# Editing a nanobody against Csx3

The starting design is a nanobody (VHH) that lays its CDR3 loop along a strand of the archaeal CRISPR-associated protein Csx3. All structures and binding changes described here are computational predictions, not laboratory observations.

Target sequence: MLSFKTRELDDFVLVHFEITSPIEPSILKSLKPPEVNPKKGVVLSGRGPVWLYGFLAHYYHPTAWVATYDPRLGAVVVQSHVPGVAPGDVFEINLEEVLV

Starting nanobody: QVQLQESGGGLVQPGGSLRLSCAASGFTLSSFGMSWVRQAPGEGREWVSYIRAKDGSTYYADSVKGRFTIARDNVKNTLYLLMDSLKSDDTAVYYCARAVGAPRSGGRLFSYDVWGQGTQVTVSS

In silico complex, binder last:
Amino acid sequence: MLSFKTRELDDFVLVHFEITSPIEPSILKSLKPPEVNPKKGVVLSGRGPVWLYGFLAHYYHPTAWVATYDPRLGAVVVQSHVPGVAPGDVFEINLEEVLV
Amino acid sequence: QVQLQESGGGLVQPGGSLRLSCAASGFTLSSFGMSWVRQAPGEGREWVSYIRAKDGSTYYADSVKGRFTIARDNVKNTLYLLMDSLKSDDTAVYYCARAVGAPRSGGRLFSYDVWGQGTQVTVSS
Repeated sequence: MLSFKTRELDDFVLVHFEITSPIEPSILKSLKPPEVNPKKGVVLSGRGPVWLYGFLAHYYHPTAWVATYDPRLGAVVVQSHVPGVAPGDVFEINLEEVLV
Repeated sequence: QVQLQESGGGLVQPGGSLRLSCAASGFTLSSFGMSWVRQAPGEGREWVSYIRAKDGSTYYADSVKGRFTIARDNVKNTLYLLMDSLKSDDTAVYYCARAVGAPRSGGRLFSYDVWGQGTQVTVSS
């Protein structure tokens, strides 16, 4: 069981996923991730398999930028279409406060 | 009922000093990164200074380095901006803001979830 929560902030949308029971890659055939404001960046968070992160990062590639959340580092930008945000940039997020 | 309330603004001559205060209520100030952000008439918001929650490290915009100091008093739950050597370019409404996202390396991306009402600083030439 895969579900999403979103939180829109000034500069980005947090797209958080939760997996409550095992998932198979075949779910990607019908998966419809949340729509987001494409003028903002996207931060992806959640415990899940590498192939899900690959799918989601690609799905959101039209947005201003995409980052993945690493609990040790913070949000790591992996793709950007805008000046001032570049792959490899890292920013801290208070995830507990954002998800509330 | 998380709130931020600024005070201490006013009219000052060039070369003068002011201390701005930002009283926080409903949360522990030291648990969050905090910024001062200013807005001059007809312009966008400009980041001024940041103090990191984790280690209290301070950061400044190039335009204010060496003149402004951000500080916090965890007992009073209050953020300060000490402004020295004020210039006419410093005229703006100054806001304190609670950060939920802040740069760690690379870029200058901030995200705020709580803003104060602002306090006017006017440096007359």

Residues are numbered sequentially along each chain, without an antibody numbering scheme. Binder Val100, Ala102, Arg104 and Ser105 form backbone hydrogen bonds with the target stretch from Val90 to Asn94, while binder Leu109 rests against target Asp11, Trp65 and Phe91. Two salt bridges join binder Arg52 to target Glu92, and binder Arg98 to target Glu97.

Each step edits the parent sequence, meaning the best nanobody so far.

## 1. p.Gly101Ala and p.Leu109Ile

With p.Gly101Ala and p.Leu109Ile, both in CDR3, the modelled interaction gets much stronger. Gly101 only grazes the target, whereas alanine's methyl group meets target Phe12, Phe91 and Ile93. Ile109 keeps target Trp65 and Phe91 and exchanges Asp11 for Phe12 and Val85. Both edits plausibly improve the fit to this hydrophobic patch, and both enter the parent sequence.

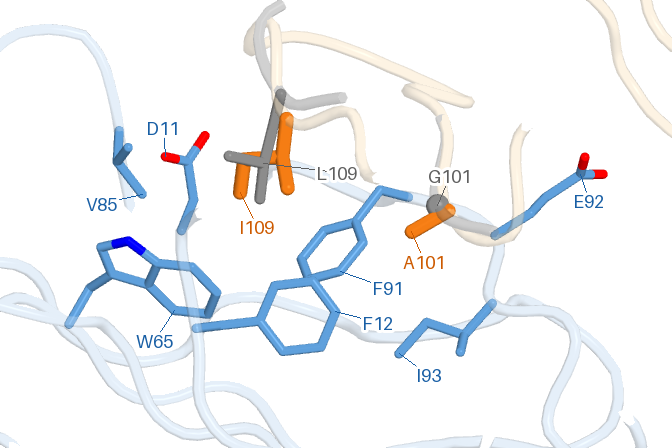
Edits p.Gly101Ala and p.Leu109Ile near target Phe12, Trp65, Phe91 and Ile93, with old side chains gray, new ones orange and target residues blue. Throughout, dashed lines are the polar contacts of just the one model drawn; the text counts only contacts that most of the models share.

## 2. p.Gly106Leu and p.Gly107Tyr

The CDR3 edits p.Gly106Leu and p.Gly107Tyr make the modelled interaction much weaker. The two glycines skim target Gly84, Asp89 and Val90, and the variant cannot be placed reliably. The loop may need glycine's small size or backbone freedom here. The parent sequence stays.

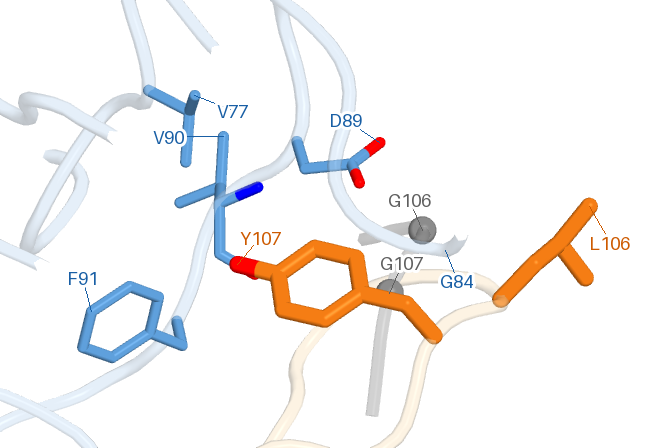
Edits p.Gly106Leu and p.Gly107Tyr beside target Gly84, Asp89 and Val90.

## 3. p.Ala101Arg and p.Gly106His

Combining p.Ala101Arg with p.Gly106His greatly weakens the modelled interaction, and neither is kept. Ala101 sits against target Phe12, Phe91 and Ile93, probably poor surroundings for a long, charged arginine. Histidine also replaces a loop glycine, however, and without a dependable structure the cause remains open.

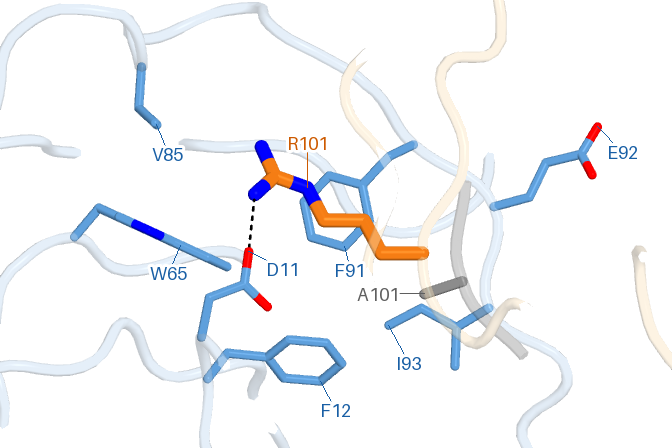
Edit p.Ala101Arg with target Phe12, Phe91 and Ile93.

## 4. p.Ser105Asn and p.Ile109Leu

After p.Ser105Asn and p.Ile109Leu, the modelled interaction gets weaker. Asn105 preserves serine's backbone hydrogen bond and packing with target Val90. Leu109 returns to target Asp11 and gives up Phe12 and Val85, while binder Val100 loses contact with target Glu97. This suggests that isoleucine's branching suits the patch better, although the edit is not tested alone. Both edits are dropped.

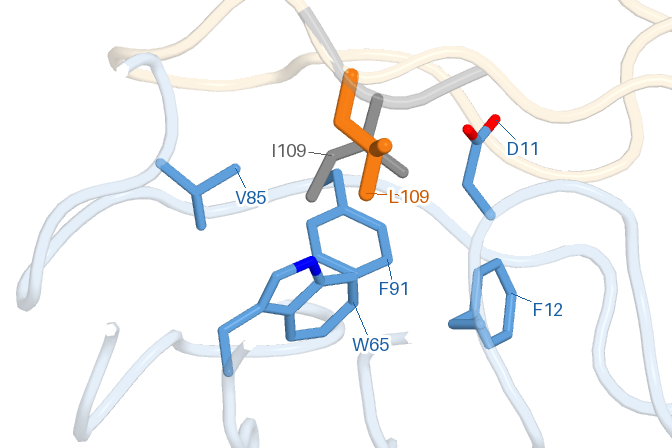
Edit p.Ile109Leu among target Asp11, Phe12, Trp65, Val85 and Phe91.

## 5. p.Ser105Lys and p.Gly106Phe

Introducing p.Ser105Lys and p.Gly106Phe leaves the modelled interaction much weaker. Lys105 retains the backbone bond to target Val90 but no longer packs against it. Phe106, despite its ring, only brushes target Asp89 and Val90, as glycine does. These modest changes do not explain so large a loss, which might reflect strain within the loop. The parent sequence is retained.

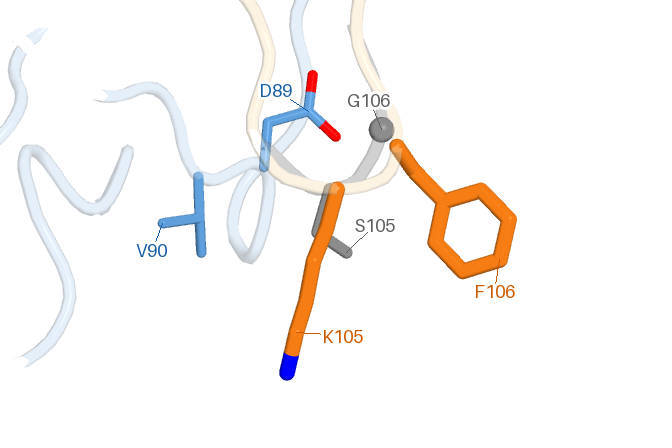
Edits p.Ser105Lys and p.Gly106Phe next to target Asp89 and Val90.

## 6. p.Ile109Trp and p.Ser111Trp

With p.Ile109Trp and p.Ser111Trp in CDR3, the modelled interaction weakens sharply. In the parent sequence, Ile109 fits against the target's aromatic patch and Ser111 touches target Leu9. Tryptophan offers more hydrophobic surface, but two such rings may exceed the available room. No trustworthy bound arrangement emerges, and the pair is discarded.

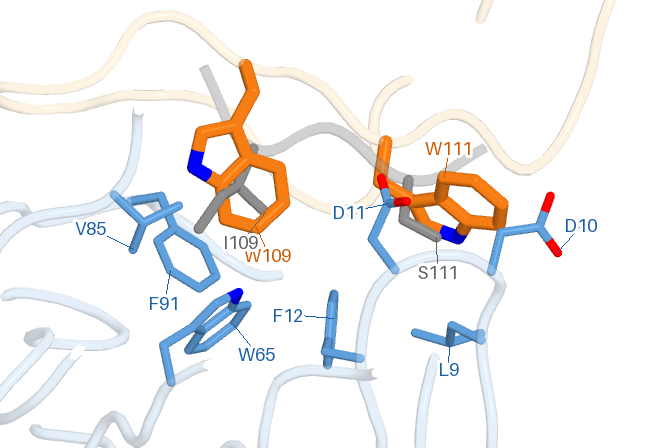
Edits p.Ile109Trp and p.Ser111Trp with target Leu9, Phe12, Trp65 and Phe91.

## 7. p.Arg104Lys and p.Ser105Tyr

The edits p.Arg104Lys and p.Ser105Tyr leave the modelled interaction essentially unchanged. Lys104 keeps the positive charge, the backbone bond to target Val90 and the packing along Val90, Phe91 and Glu92, adding a hydrogen bond to the target's Leu73 backbone. Tyr105 reproduces serine's contacts with target Val90. Preserved strand pairing probably explains the tolerance, but with no clear gain the parent sequence stands.

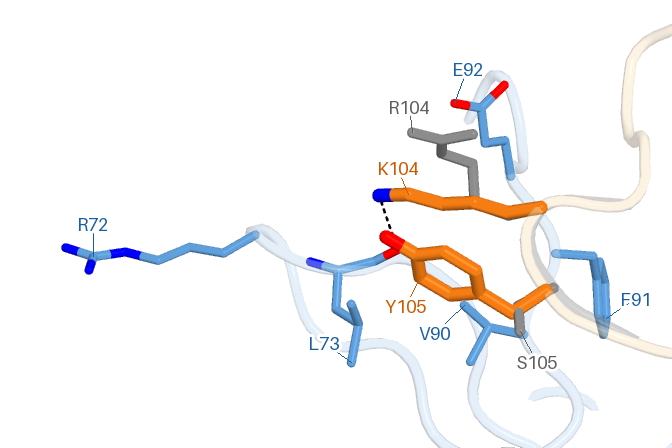
Edits p.Arg104Lys and p.Ser105Tyr alongside target Leu73, Val90, Phe91 and Glu92.

## 8. p.Lys54Tyr and p.Ile109Glu

Pairing p.Lys54Tyr with p.Ile109Glu gives a much weaker modelled interaction. Lys54, in CDR2, hardly reaches target Glu92, whereas Ile109 lies against target Phe12, Trp65, Val85 and Phe91. Burying a carboxylate there would be costly and is the likelier cause, though the variant's placement is uncertain. Neither edit goes forward.

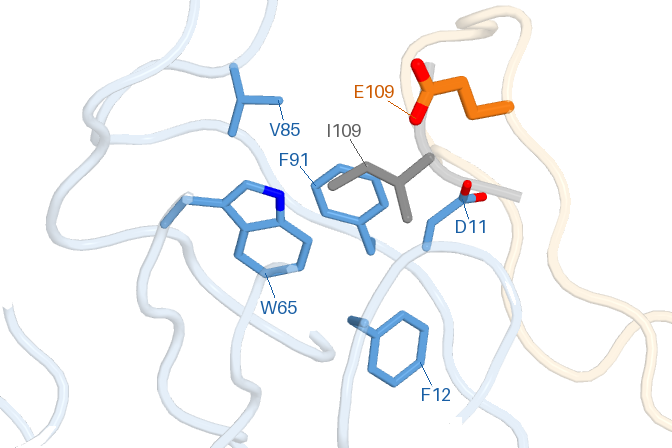
Edit p.Ile109Glu facing target Phe12, Trp65, Val85 and Phe91.

## 9. p.Ala102Ser and p.Gly106Asp

Under p.Ala102Ser and p.Gly106Asp, the modelled interaction gets much weaker. Ser102 maintains the backbone bond to target Glu92, but Asp106 finds no stable partner. Binder Val100 also loses its packing with target Glu97, as does binder Ala101 with target Ile93. Aspartate may be repelled by target Asp89, or either edit may shift the loop. Both are set aside.

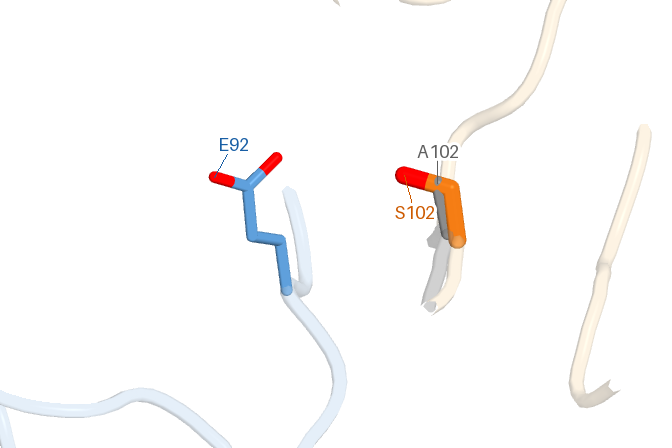
Edit p.Ala102Ser beside target Glu92.

## 10. p.Gly107Ala and p.Asp113Ser

With the CDR3 edits p.Gly107Ala and p.Asp113Ser, the modelled interaction gets stronger. Where Gly107 makes only glancing contact, alanine settles against target Val85 and Asp89, and its backbone hydrogen-bonds to that aspartate. Asp113 holds a negative charge near Glu97 on a target helix, and serine replaces this likely repulsion with a hydrogen bond. Binder Ile109 loses its contact with target Val85. Either edit could drive the gain, and both join the parent sequence.

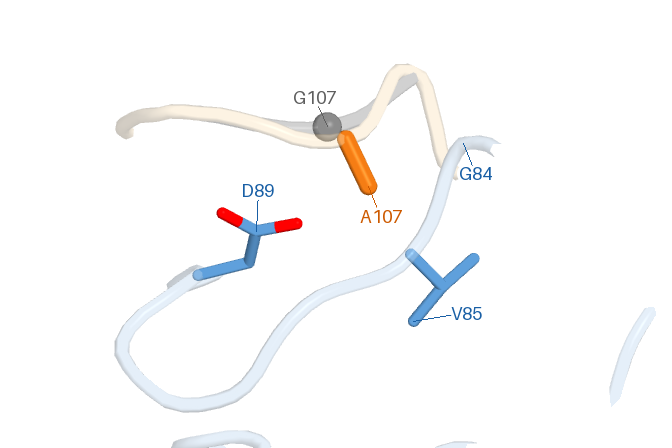
Edit p.Gly107Ala with target Gly84, Val85 and Asp89.

## 11. p.Arg98Asn and p.Arg104Ile

Together, p.Arg98Asn and p.Arg104Ile make the modelled interaction far weaker. In the current parent sequence, these CDR3 arginines form salt bridges with target Glu97 and Glu92, respectively. Asn98 substitutes a neutral hydrogen bond, while Ile104 keeps the backbone bond and packing but loses the charge pair. Lost attraction to this acidic surface is the likely explanation, and the arginines stay.

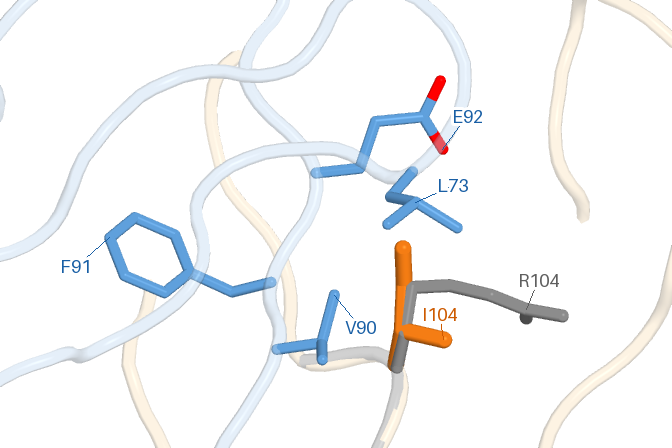
Edit p.Arg104Ile near target Val90, Phe91 and Glu92.

## 12. p.Arg98Gln and p.Ile109Pro

Applying p.Arg98Gln and p.Ile109Pro greatly weakens the modelled interaction. Glutamine cannot reproduce the salt bridge to target Glu97. Proline constrains the backbone and removes the isoleucine that contacts target Phe12, Trp65 and Phe91. Either could matter, but there is no reliable complex to inspect. The parent sequence is unchanged.

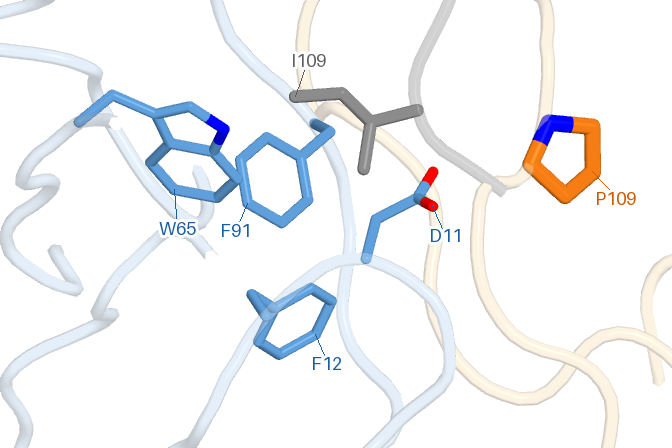
Edit p.Ile109Pro, overlaid on the parent sequence's pose, with target Phe12, Trp65 and Phe91.

## 13. p.Arg52His and p.Phe110Tyr

Following p.Arg52His and p.Phe110Tyr, the modelled interaction is much weaker. In CDR2, the shorter, mostly neutral histidine loses arginine's salt bridge and scarcely reaches target Glu92. CDR3 position 110 only skirts target Asp11 with either ring. Binder Arg104 gains a hydrogen bond to the target's Leu73 backbone, but the missing bridge probably outweighs it. Neither edit is adopted.

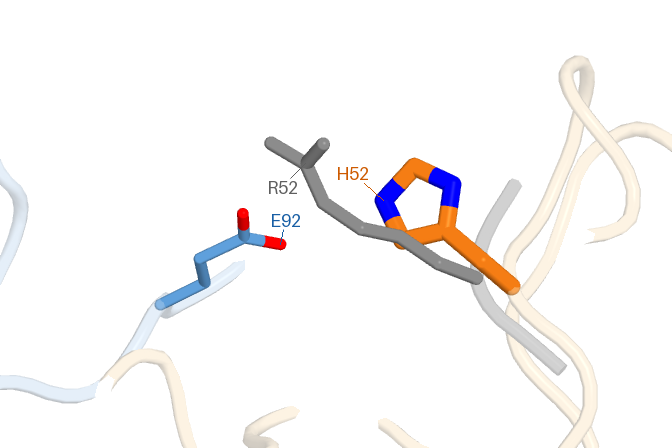
Edit p.Arg52His opposite target Glu92.

## 14. p.Arg52Asn and p.Ser111Lys

The pair p.Arg52Asn and p.Ser111Lys yields a far weaker modelled interaction and is dropped. Asparagine removes the charge that pairs with target Glu92. Ser111 lightly touches target Leu9 and Asp10, so lysine might seem to have an acidic partner available, but the variant's position is too uncertain to support such a contact.

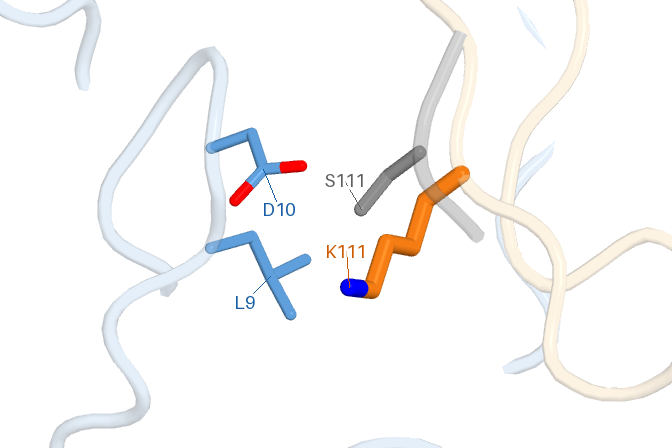
Edit p.Ser111Lys near target Leu9 and Asp10.

## 15. p.Ser105Gly and p.Ile109Thr

With p.Ser105Gly and p.Ile109Thr, the modelled interaction gets much weaker. Glycine may loosen the segment bonded to target Val90. Threonine branches like isoleucine but is smaller and would bring a hydroxyl toward target Phe12, Trp65 and Phe91. No well-defined complex is available to check either idea, and the parent sequence remains.

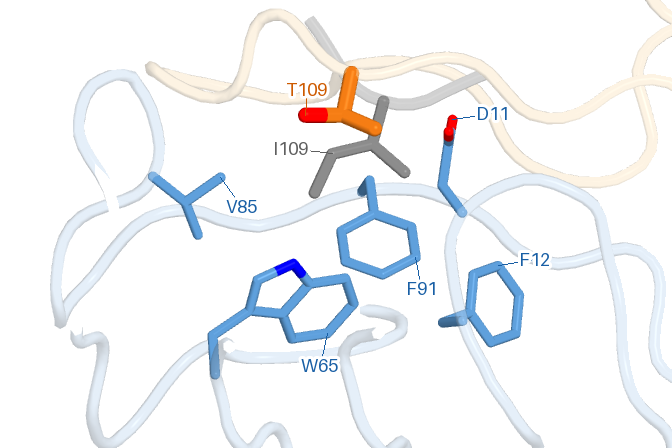
Edit p.Ile109Thr among target Phe12, Trp65 and Phe91.

## 16. p.Ala101Tyr and p.Ile109Leu

The edits p.Ala101Tyr and p.Ile109Leu make the modelled interaction weaker. Tyr101 keeps target Phe12 and Ile93, reaches Leu9 and hydrogen-bonds to Asp11, and binder Arg52 and Arg104 also gain contacts. However, Leu109 trades target Phe12 for Asp11, binder Val100 loses target Glu97 and Val98, and binder Arg104 loses target Phe91. The lost packing may outweigh the additions, echoing step 4, which also carries Leu109. Neither edit is kept.

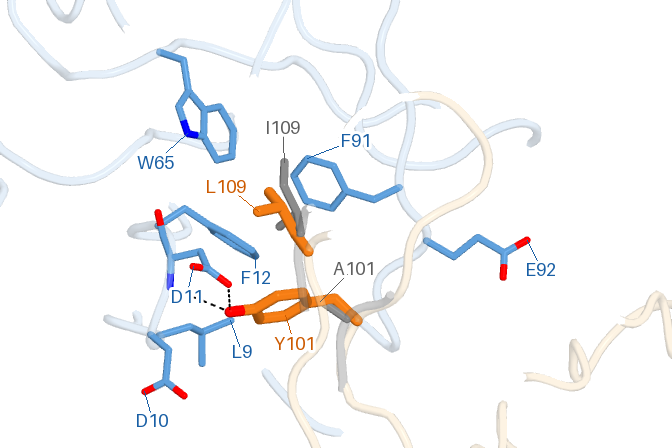
Edits p.Ala101Tyr and p.Ile109Leu with target Leu9, Asp11, Phe12, Trp65 and Phe91.

## What the predictions favor

The best design comes from step 10 and carries p.Gly101Ala, p.Gly107Ala, p.Leu109Ile and p.Asp113Ser. Its interface is confidently predicted, and its modelled interaction is much stronger than the starting design's.

Final nanobody: QVQLQESGGGLVQPGGSLRLSCAASGFTLSSFGMSWVRQAPGEGREWVSYIRAKDGSTYYADSVKGRFTIARDNVKNTLYLLMDSLKSDDTAVYYCARAVAAPRSGARIFSYSVWGQGTQVTVSS

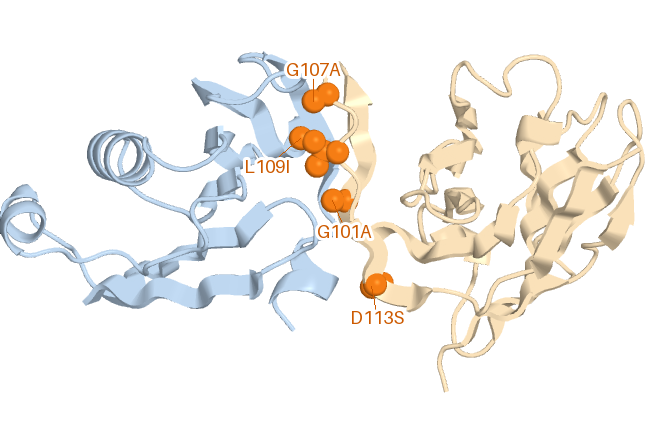
The whole final complex, with the target pale blue, the binder pale orange and side chains that differ from the start as orange spheres.

Because the edits come in pairs, preferences at single positions are inferences. The predictions favor a CDR3 whose backbone pairs with target Val90, Glu92 and Asn94 through binder positions 100, 102, 104 and 105. Around that pairing they favor compact hydrophobic side chains: Ala101 against target Phe12 and Ile93, Ala107 against target Val85, and Ile109 against target Phe12, Trp65 and Phe91.

For the target's acidic Glu92 and Glu97, they favor arginine at binder positions 52 and 98, a positive side chain at 104, and a neutral hydrogen-bonding residue such as serine at 113. They argue against removing those positive charges, putting bulky or polar residues or proline at 109, or replacing binder Gly106, where every substitution tried accompanies a much weaker modelled interaction.